# Reading a nanobody interface: a nucleic acid-binding protein from Chloroflexota

The target is a nucleic acid-binding protein from Chloroflexota, possibly one domain of it.

Target sequence: MSRANSHIPTRTCVICRSKRPKNELLRLVKMPEGTVELDRSGRLNGRGAYICSNCDLLDDTRSNIQVHKSRLTKALKTEIDSSTLTRISKAISSQA

Starting nanobody, numbered sequentially from its first residue: QVQLVETGGGLVQAGGSLRLSCAASGSISSIARMGWFRQAPGKEREFVATINWSGGSTYYADSVKGRFTISRDNGKNMVYLQMHSLKPEDTAIYYCAARPKFNYGNAGPYNYWGQGTQVTVSS

This is the structural model for those sequences.
């Protein structure tokens, strides 16, 4: 039986605070082993945070990088160091 | 709503240089990032370089770092890929791609693609 109603909940981008349907945002996930990864499939287990593709974690022209770290820390319930932020920013930017 | 056209491909000797250009038109205000990807025969398309449209931050594949430079001219709606020290392994069709400010539907983060331009590096 197919579902007649497909609701896509909204999520808030941790960088710019825009609310969008979650399928319009990229998802970051805190993995069980503690690392933070880009969730390409949408199926990774863990607490998620959402970011629009327009936002760059290392770009401080709109908000400073410490605010980005703080918002990600709150959203993911884990400390985000500079090396993690850099790795994630590259992964987001290079995904085809 | 965004159209991309690549130019500048061609045949070049190993060690040589080429500059690829990508002209963007249409809904330019919807673009967040521009990038270059390439596909060699029989291989999966791979990331080459990307640039943030507004802030200018860049990222490169390890295989091209130090040899390729991505740049933009927002006044002309152009993105460039300057390639130096070209190797036969760089032979591929090169695609310009644009990432919108928000993902739409099931498309990957880069939703707009040009037709590609062939780069052939002979030994």
């Amino acid at each position: 039986m197919s579902r007649a109603n497909s609701h896509i909940p909204t999520r808030t981008c941790v960088i710019c605070r825009s609310k969008r349907p979650k399928n319009e945002l990229l998802r970051l996930v805190k993995m069980p082993e503690g690392t933070v990864e880009l969730d390409r499939s949408g199926r990774l287990n863990g607490r998620g945070a959402y970011i629009c593709s327009n936002c760059d974690l290392l770009d401080d022209t709109r908000s400073n990088i410490q605010v980005h770290k703080s918002r990600l820390t709150k959203a993911l319930k884990t400390e985000i160091d500079s090396s993690t932020l850099t790795r994630i920013s590259k992964a987001i930017s290079s995904q085809a | 709503q965004v159209q991309l056209v690549e130019t500048g491909g061609g045949l070049v000797q190993a060690g040589g240089s080429l500059r690829l250009s990508c002209a963007a038109s249409g809904s330019i205000s919807s673009i967040a990032r521009m990038g270059w990807f390439r596909q060699a025969p029989g291989k999966e398309r791979e990331f080459v370089a990307t640039i943030n449209w507004s802030g200018g931050s860049t990222y490169y594949a390890d295989s091209v770092k130090g040899r390729f430079t991505i740049s933009r001219d927002n006044g002309k709606n152009m993105v460039y890929l300057q390639m130096h020290s070209l190797k036969p392994e760089d032979t591929a069709i090169y695609y310009c791609a644009a990432r919108p400010k928000f993902n739409y539907g099931n498309a990957g983060p880069y939703n707009y693609w040009g037709q590609g331009t062939q780069v052939t590096v002979s030994s």

Every structure and outcome below is a computed prediction; none has been tested at the bench.

## 1. A32→N/Y104→N/P109→A

The starting design is the first reference. Its A32, in CDR1, rests against N54 in a target loop. Two CDR3 residues also change: Y104, which lies against E24 on a target helix, and P109, which touches the target's Q95 and A96.

Design A32→N/Y104→N/P109→A: predicted affinity increased relative to the reference. It becomes the new reference.

N32 now hydrogen-bonds to the target's N54, while N104 only grazes N23 and E24, and A109 has no lasting contact. Binder F102 also reaches N54. A polar side chain at 32 probably suits polar N54, but the three substitutions arrive together and none can be credited alone.

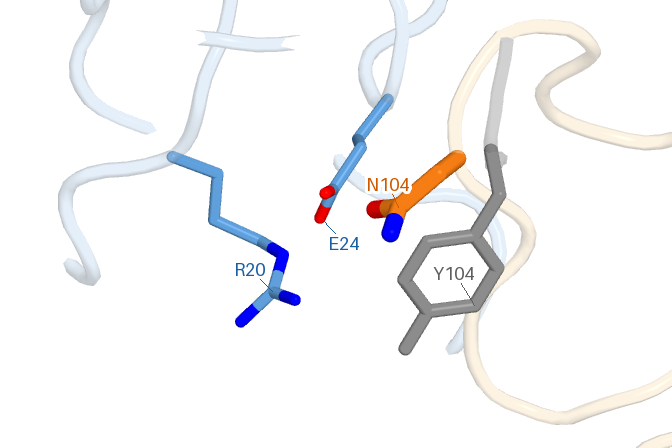
Close-up of Y104→N near target residues R20 and E24, with the old side chain gray, the new one orange and the target blue. The close-ups each come from a single predicted structure, whose polar contacts are dashed; the text goes by what most predictions agree on, which may be fewer bonds.

## 2. N104→Y/A109→P

Both CDR3 positions return to their starting residues, while N32 stays. In the reference, N104 sits lightly by the target's N23 and E24, and A109 makes no lasting contact.

With N104→Y/A109→P in place, the binder appears to underperform the reference by a wide margin, according to the prediction. The reference stays.

The model does not settle on a trustworthy placement, so new contacts cannot be read. The comparison still teaches something: this is the starting design plus A32→N, so that substitution alone does not account for the earlier predicted gain.

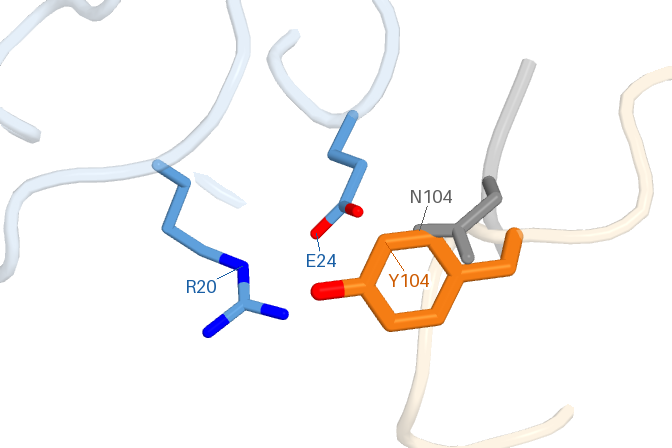
Close-up of N104→Y, the variant laid onto the earlier design's pose, with target residues R20 and E24.

## 3. R99→L/G105→T

R99, in CDR3, uses its side chain to hydrogen-bond to the backbone of the target's S53 and I92. G105, further along the same loop, lies close to N23 with little contact.

Assuming the binder acquires R99→L/G105→T, the complex with the target is predicted to be much less stable. The reference is unchanged.

No reliable pose emerges. A plausible reason is that leucine's nonpolar side chain cannot replace arginine's hydrogen bonds, though T105 may contribute too.

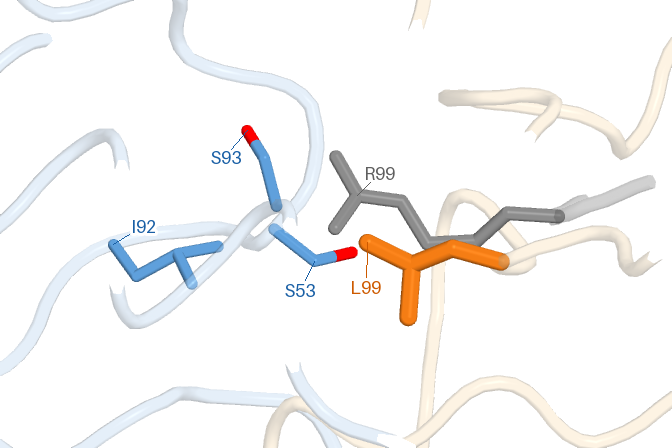
Close-up of R99→L near target residues S53, I92 and S93.

## 4. G55→S/S57→L

Both positions are in CDR2, facing a target loop. G55 comes near D59 without much contact. S57 hydrogen-bonds to D56 and touches D59.

The thing to know about G55→S/S57→L is that it is predicted to strengthen the interaction with the target. It is carried forward as the new reference.

S55 remains only a neighbor of D59. L57 gives up the hydrogen bond but covers D56, L58 and D59, while binder Y59 loses its hydrogen bond to S89. The likely benefit is nonpolar contact between L57 and the target's L58, although the pair was not separated.

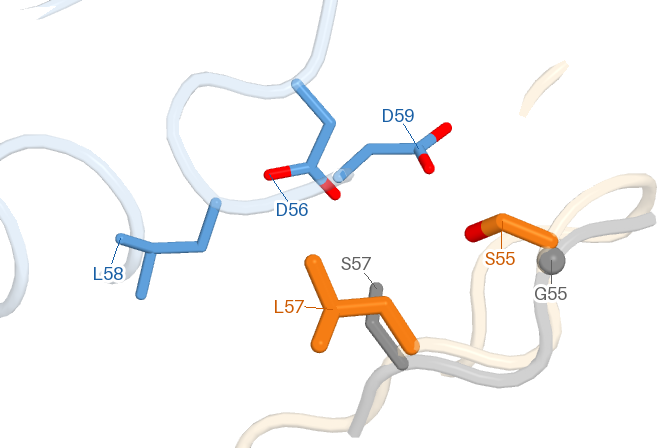
Close-up of S57→L and G55→S near target residues D56, L58 and D59.

## 5. N52→D/L57→T/Y59→R

This design changes three CDR2 residues. N52 sits near the target's D56. L57 covers D56, L58 and D59. Y59 hydrogen-bonds to D56 and lies against L58 and the helix residues S89, K90 and S93.

Predicted consequence of N52→D/L57→T/Y59→R: strongly weakened binding. The reference stays.

The variant has no dependable pose. Charge may be part of the problem, since D52 would sit near the target's negative D56 and R59 near its positive K90. The three effects cannot be divided.

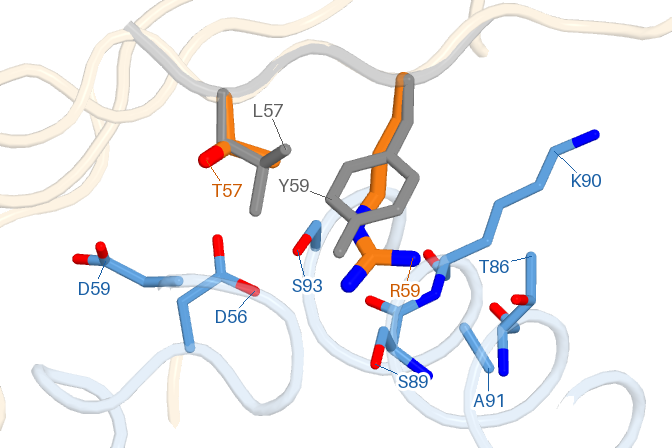
Close-up of Y59→R and L57→T, the variant laid onto the earlier design's pose, with target residues D56, D59, T86, S89, K90, A91 and S93.

## 6. R99→S/N106→D

R99 is tested again, with its side chain hydrogen-bonded to the backbone of the target's S53 and I92. N106, also in CDR3, makes only slight contact with N23.

Design R99→S/N106→D: predicted affinity sharply decreased relative to the reference, which is kept.

Again the model offers no pose worth interpreting. Serine is polar but much shorter than arginine, so it probably cannot span the same distance. N106→D remains a possible contributor.

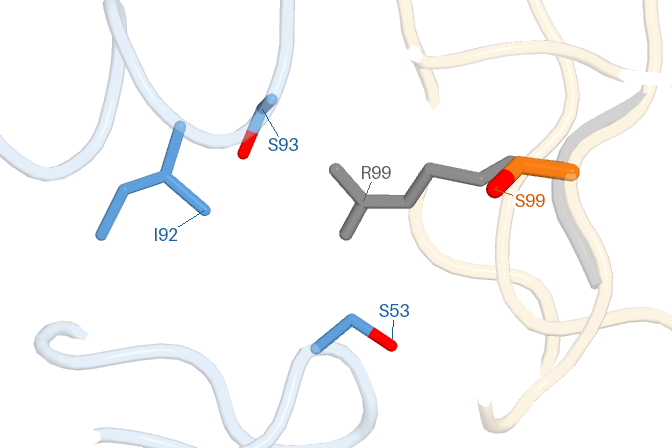
Close-up of R99→S, the variant laid onto the earlier design's pose, with target residues S53, I92 and S93.

## 7. K101→P/F102→L/G105→E

Three CDR3 residues change. K101 makes a backbone hydrogen bond to the target's S53 and rests against N54. F102 lies over R20 and N54. G105 pairs backbone to backbone with N23.

With K101→P/F102→L/G105→E in place, the binder appears to underperform the reference badly, as modelled. The reference is retained.

P101 still meets N54, but its hydrogen bond to S53 is gone. L102 shifts to E24, and E105 finds no stable partner. Binder N32 also loses its hydrogen bond to N54. One likely factor is the loss of phenylalanine's larger, aromatic surface over R20 and N54.

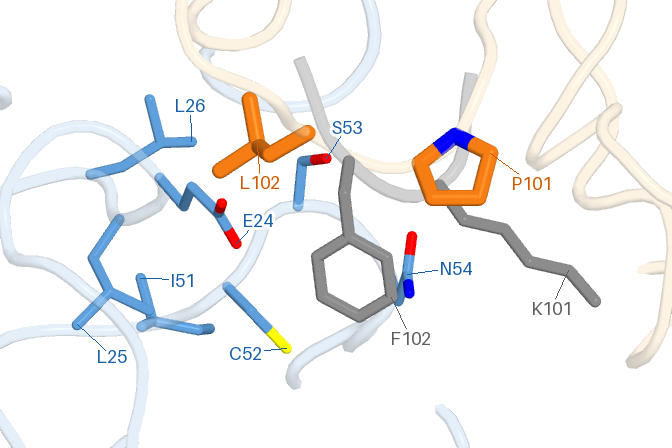
Close-up of F102→L and K101→P near target residues E24, L25, L26, I51, C52, S53 and N54.

## 8. N52→Y/Y59→M/N103→D/Y110→W

In CDR2, N52 neighbors the target's D56, while Y59 hydrogen-bonds to D56 and covers L58, S89, K90 and S93. In CDR3, N103 lies near N23 and E24. Y110 uses its side chain to hydrogen-bond to the backbone of S93 and also touches Q95.

Assuming the binder acquires N52→Y/Y59→M/N103→D/Y110→W, the complex is predicted to be far less stable. The reference does not change.

The placement is too uncertain to compare contacts. Methionine cannot make tyrosine's side-chain hydrogen bond to D56, which may matter, but four simultaneous substitutions leave the cause open.

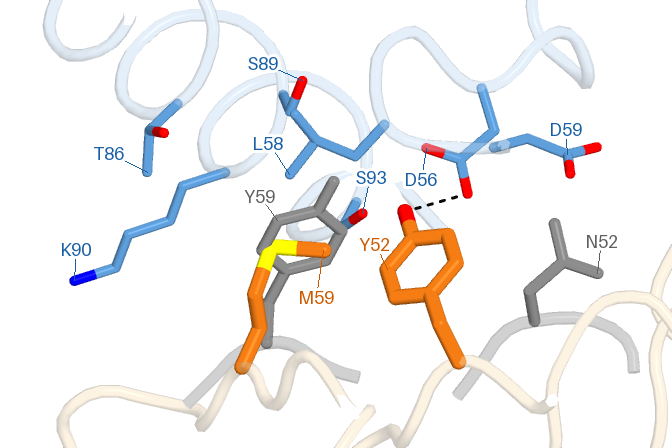
Close-up of Y59→M and N52→Y near target residues D56, L58, D59, T86, S89, K90 and S93.

## 9. N32→V/L57→S/N104→Y/G105→L

N32 hydrogen-bonds to the target's N54. L57 covers D56, L58 and D59. N104 lightly meets N23 and E24, and G105 pairs with N23 through the backbone.

The thing to know about N32→V/L57→S/N104→Y/G105→L is that it is predicted to weaken the interaction with the target severely. It is not carried forward.

V32 touches N54 without a hydrogen bond, S57 hydrogen-bonds to D56, and Y104 leans on E24. L105 has no durable contact, and binder K101 loses its contacts with S53 and N54. Valine's nonpolar side chain probably serves N54 less well than asparagine's, but that need not explain the whole drop.

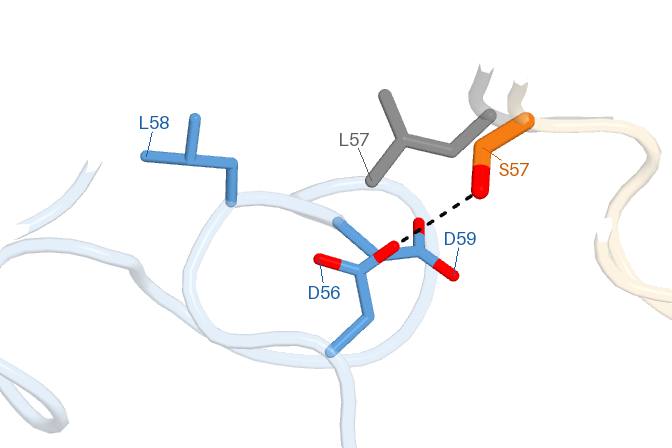
Close-up of L57→S near target residues D56, L58 and D59.

## 10. L57→Q/N103→D

CDR2 residue L57 covers the target's D56, L58 and D59. CDR3 residue N103 lies close to N23 and E24 but contacts them weakly.

Predicted consequence of L57→Q/N103→D: greatly weakened binding. The reference remains in place.

There is no secure pose to examine. D103 may suffer from its negative charge near the target's negative E24, while Q57 replaces a nonpolar side chain with a polar one. Which matters more is unresolved.

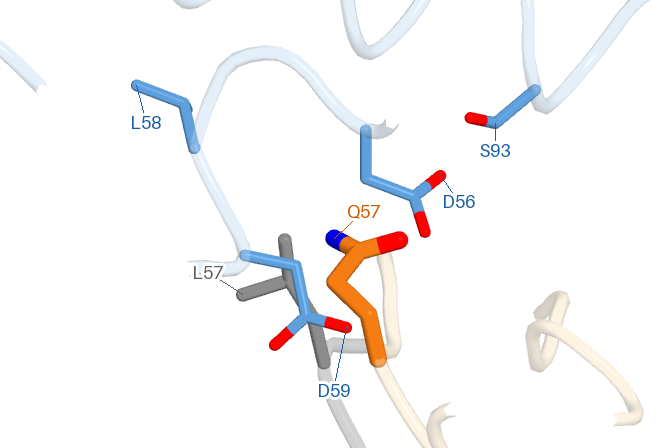
Close-up of L57→Q near target residues D56, L58, D59 and S93.

## 11. N103→P/G105→L

The same CDR3 stretch changes again. N103 has only light contact with the target's N23 and E24, and G105 pairs with N23 backbone to backbone.

Design N103→P/G105→L: predicted affinity increased relative to the reference. This design becomes the reference.

P103 now rests on S53. L105 keeps the backbone pairing and adds contacts with N23, E24, L25 and L26. Leucine's nonpolar side chain probably suits the two target leucines. L105 had no such contacts in design 9, so its value seems to depend on how the loop sits, and P103 may share the credit.

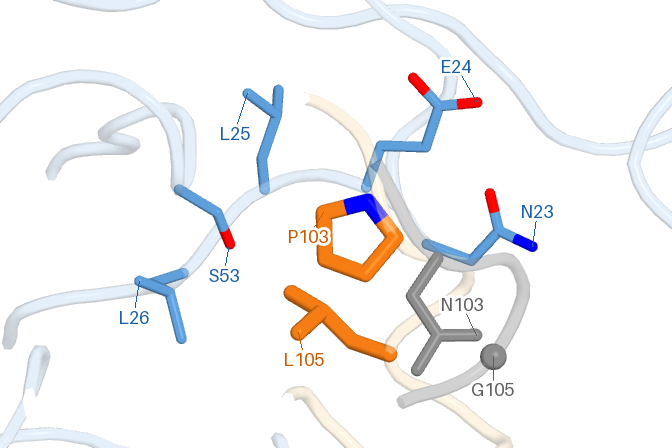
Close-up of G105→L and N103→P near target residues N23, E24, L25, L26 and S53.

## 12. S55→D/K101→E

S55, in CDR2, sits near the target's D59 and T61 with little contact. K101, in CDR3, rests against N54.

With S55→D/K101→E in place, the binder appears, in the prediction, to fall far behind the reference. The reference is kept.

The model gives no firm placement. Putting D55 near the target's D59 would bring two negative charges together, a plausible penalty, but K101→E could also be responsible.

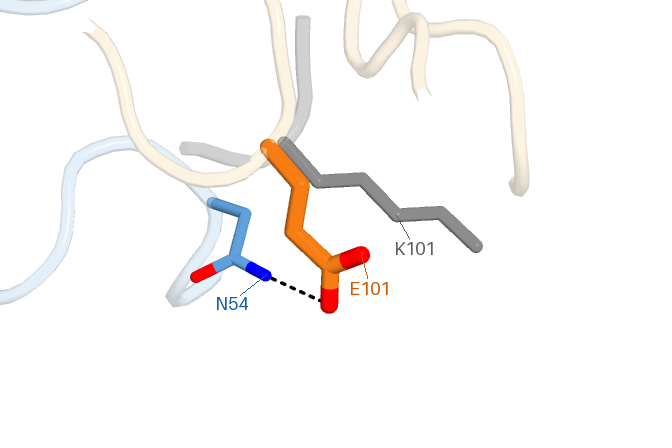
Close-up of K101→E near target residue N54.

## 13. T50→S/S54→K

Both residues are in CDR2. T50 touches S93 on a target helix, whereas S54 has no lasting target contact.

Assuming the binder acquires T50→S/S54→K, the complex with the target is predicted to be about as stable as before. The reference stays.

S50 gains a hydrogen bond to S93, and L57 regains contact with D59. K54, however, lies near the target's R62, another positive charge. That mild conflict may offset the gains, though the pair does not prove it.

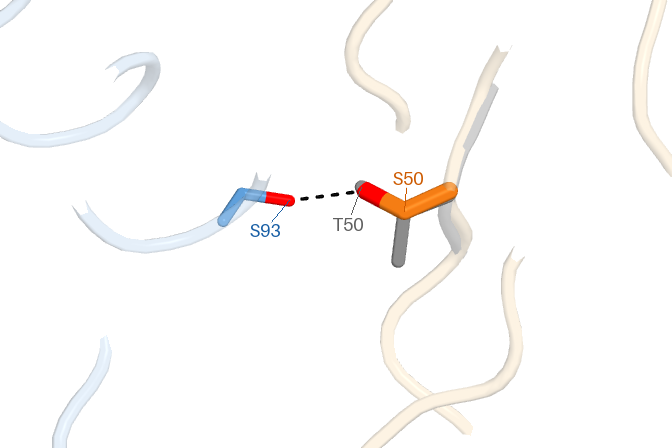
Close-up of T50→S near target residue S93.

## 14. K101→R/L105→I

K101 rests against the target's N54. L105 pairs with N23 through the backbone and covers N23, E24, L25 and L26.

The thing to know about K101→R/L105→I is that it is predicted to weaken the interaction with the target. The loss is plain but not among the largest, and the reference stays.

R101 makes a backbone hydrogen bond to N54, but I105 loses its target contacts. P103 also leaves S53. Isoleucine is as nonpolar as leucine, so side-chain shape may matter here, although K101→R clouds the comparison.

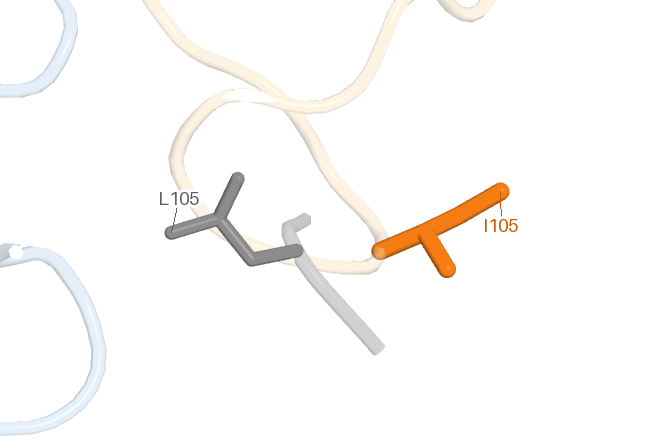
Close-up of L105→I, the old binder laid onto the new pose, with no target residue close enough to be drawn.

## 15. S55→F/P100→R

S55 lies beside the target's D59 and T61, with little contact. P100, in CDR3, has no stable target partner.

Predicted consequence of S55→F/P100→R: severely weakened binding. The reference is unchanged.

F55 actually gains contact with D59 and T61, and binder W113 touches A96. R100 finds no stable partner, while L105 loses N23. These modest changes do not explain so large a drop; extra contact is not always a predicted improvement.

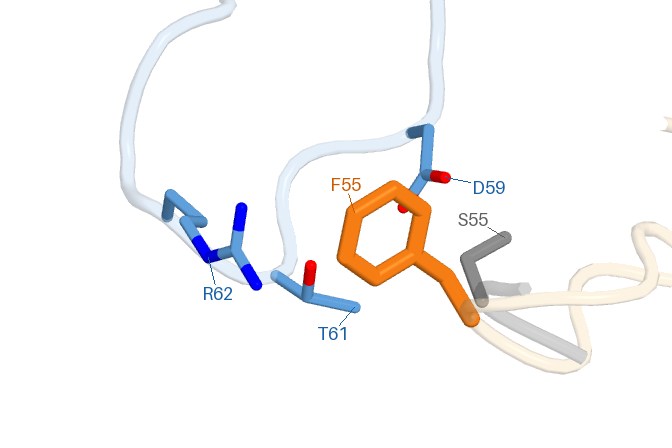
Close-up of S55→F near target residues D59, T61 and R62.

## 16. T50→S/S54→K/G108→A/N111→A

The CDR2 pair from design 13 returns with two CDR3 substitutions. T50 touches the target's S93, and S54 contacts nothing lasting. G108 lies near A96, while N111 has no stable target contact.

Design T50→S/S54→K/G108→A/N111→A: predicted affinity increased relative to the reference. It is carried forward.

S50 hydrogen-bonds to S93, and K54 again lies near R62. A108 and A111 gain no notable contacts. Because the CDR2 pair alone merely matched this same reference, the improvement appears to need one or both alanines. The contacts do not show why.

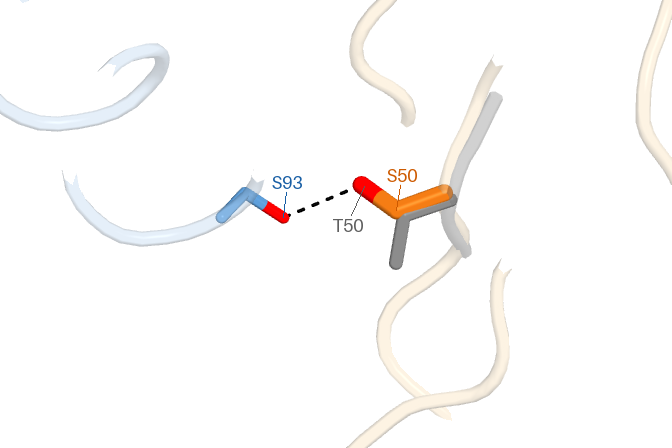
Close-up of T50→S near target residue S93.

## 17. R33→G/S55→P

R33, in CDR1, forms a salt bridge with the target's D56 and hydrogen-bonds to S93. S55, in CDR2, makes slight contact with D59.

With R33→G/S55→P in place, the binder appears to underperform the reference heavily, by prediction. The reference stays.

No credible pose is available. Glycine has no side chain to pair with D56, so the lost salt bridge is a likely factor; S55→P may add to the damage.

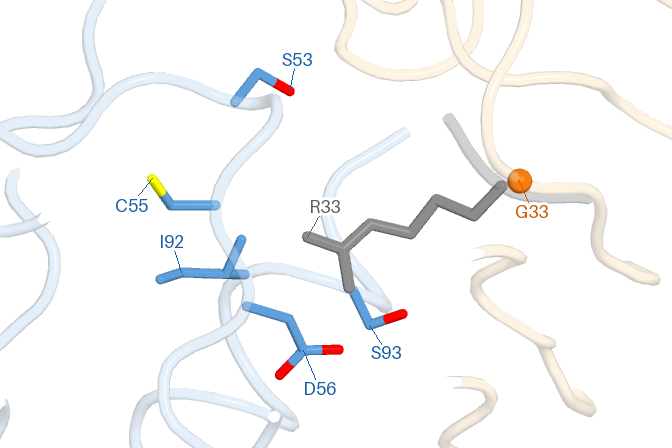
Close-up of R33→G, the variant laid onto the earlier design's pose, with target residues S53, C55, D56, I92 and S93.

## 18. L105→G/A109→D

L105 pairs with the target's N23 through the backbone and covers E24, L25 and L26. A109 touches Q95 and pairs with A96 backbone to backbone.

Assuming the binder acquires L105→G/A109→D, the complex is predicted to be much less stable. The reference is retained.

G105 merely skims N23, and D109 exchanges its backbone pairing for a hydrogen bond to Q95. Binder N32 shifts its hydrogen bonds from N54 to S53. Losing leucine's nonpolar cover over L25 and L26 probably hurts, but A109→D is not ruled out.

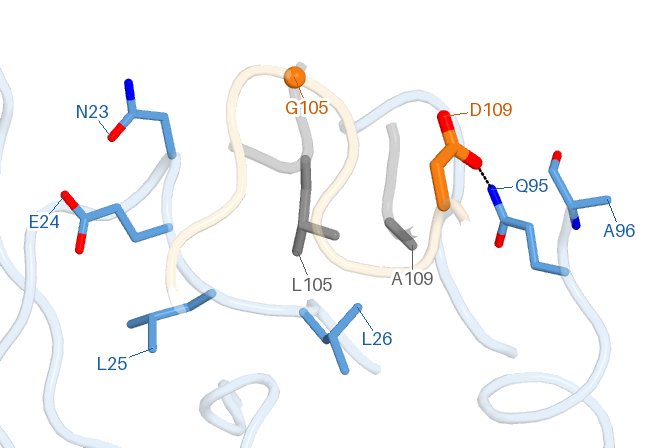
Close-up of L105→G and A109→D near target residues N23, E24, L25, L26, Q95 and A96.

## 19. N52→D/L57→I/Y59→R

This resembles design 5, with isoleucine instead of threonine at 57. N52 neighbors the target's D56, and L57 rests on L58. Y59 hydrogen-bonds to D56 and covers D56, L58, S89, K90 and S93.

The thing to know about N52→D/L57→I/Y59→R is that it is predicted to weaken the interaction with the target greatly. The reference stays.

The pose is again unreliable. Keeping residue 57 nonpolar does not rescue the design, so suspicion falls on the shared D52 and R59, whose charges would lie near like charges at D56 and K90.

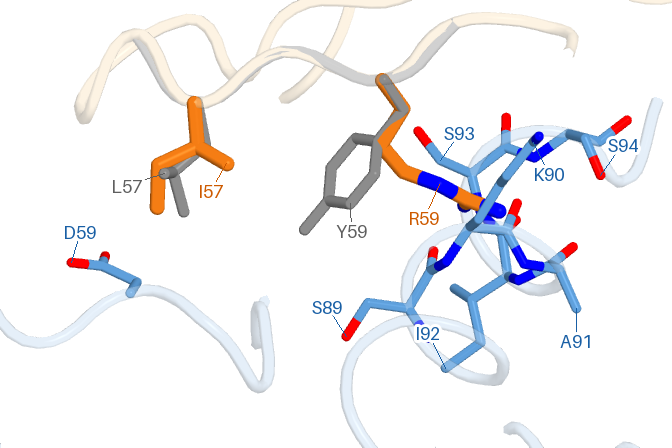
Close-up of Y59→R and L57→I, the variant laid onto the earlier design's pose, with target residues D59, S89, K90, A91, I92, S93 and S94.

## The final design

The best design overall is number 16, predicted to bind far better than the starting nanobody.

Final nanobody sequence: QVQLVETGGGLVQAGGSLRLSCAASGSISSINRMGWFRQAPGKEREFVASINWKSGLTYYADSVKGRFTISRDNGKNMVYLQMHSLKPEDTAIYYCAARPKFPNLNAAAYAYWGQGTQVTVSS

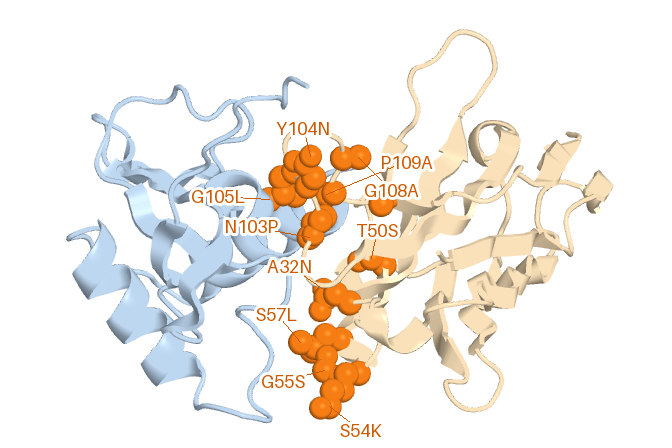
The whole final complex, with the target pale blue, the binder pale orange, and side chains that differ from the start shown as orange spheres.

## What this target wants from a binder

The predictions favor a polar and charged center. R33 meets D56, Y59 spans D56 to the S89–S93 helix, and R99 reaches the backbone of I92 and Q95. Every replacement tried at these three positions did far worse, though always in company. N32 suits N54, but did not account for the early gain alone.

Around that center, the predictions favor leucine at 57, near L58, and at 105, over L25 and L26. Position 105 is sensitive to context: leucine failed in one combination and succeeded beside P103. Retaining K101, F102 and Y110 is also the safer choice, as is a small residue at 55. N104 and A109 belong to the best design, and designs restoring Y104 fared badly.

Avoid adding negative charge near E24, D56 or D59, or swapping Y59 for a positive residue near K90. Like charge is a caution, not a rule, since K54 is tolerated near R62. Finally, A108 and A111 seem to help without an obvious contact, so a contact map alone does not capture everything the predictions reward.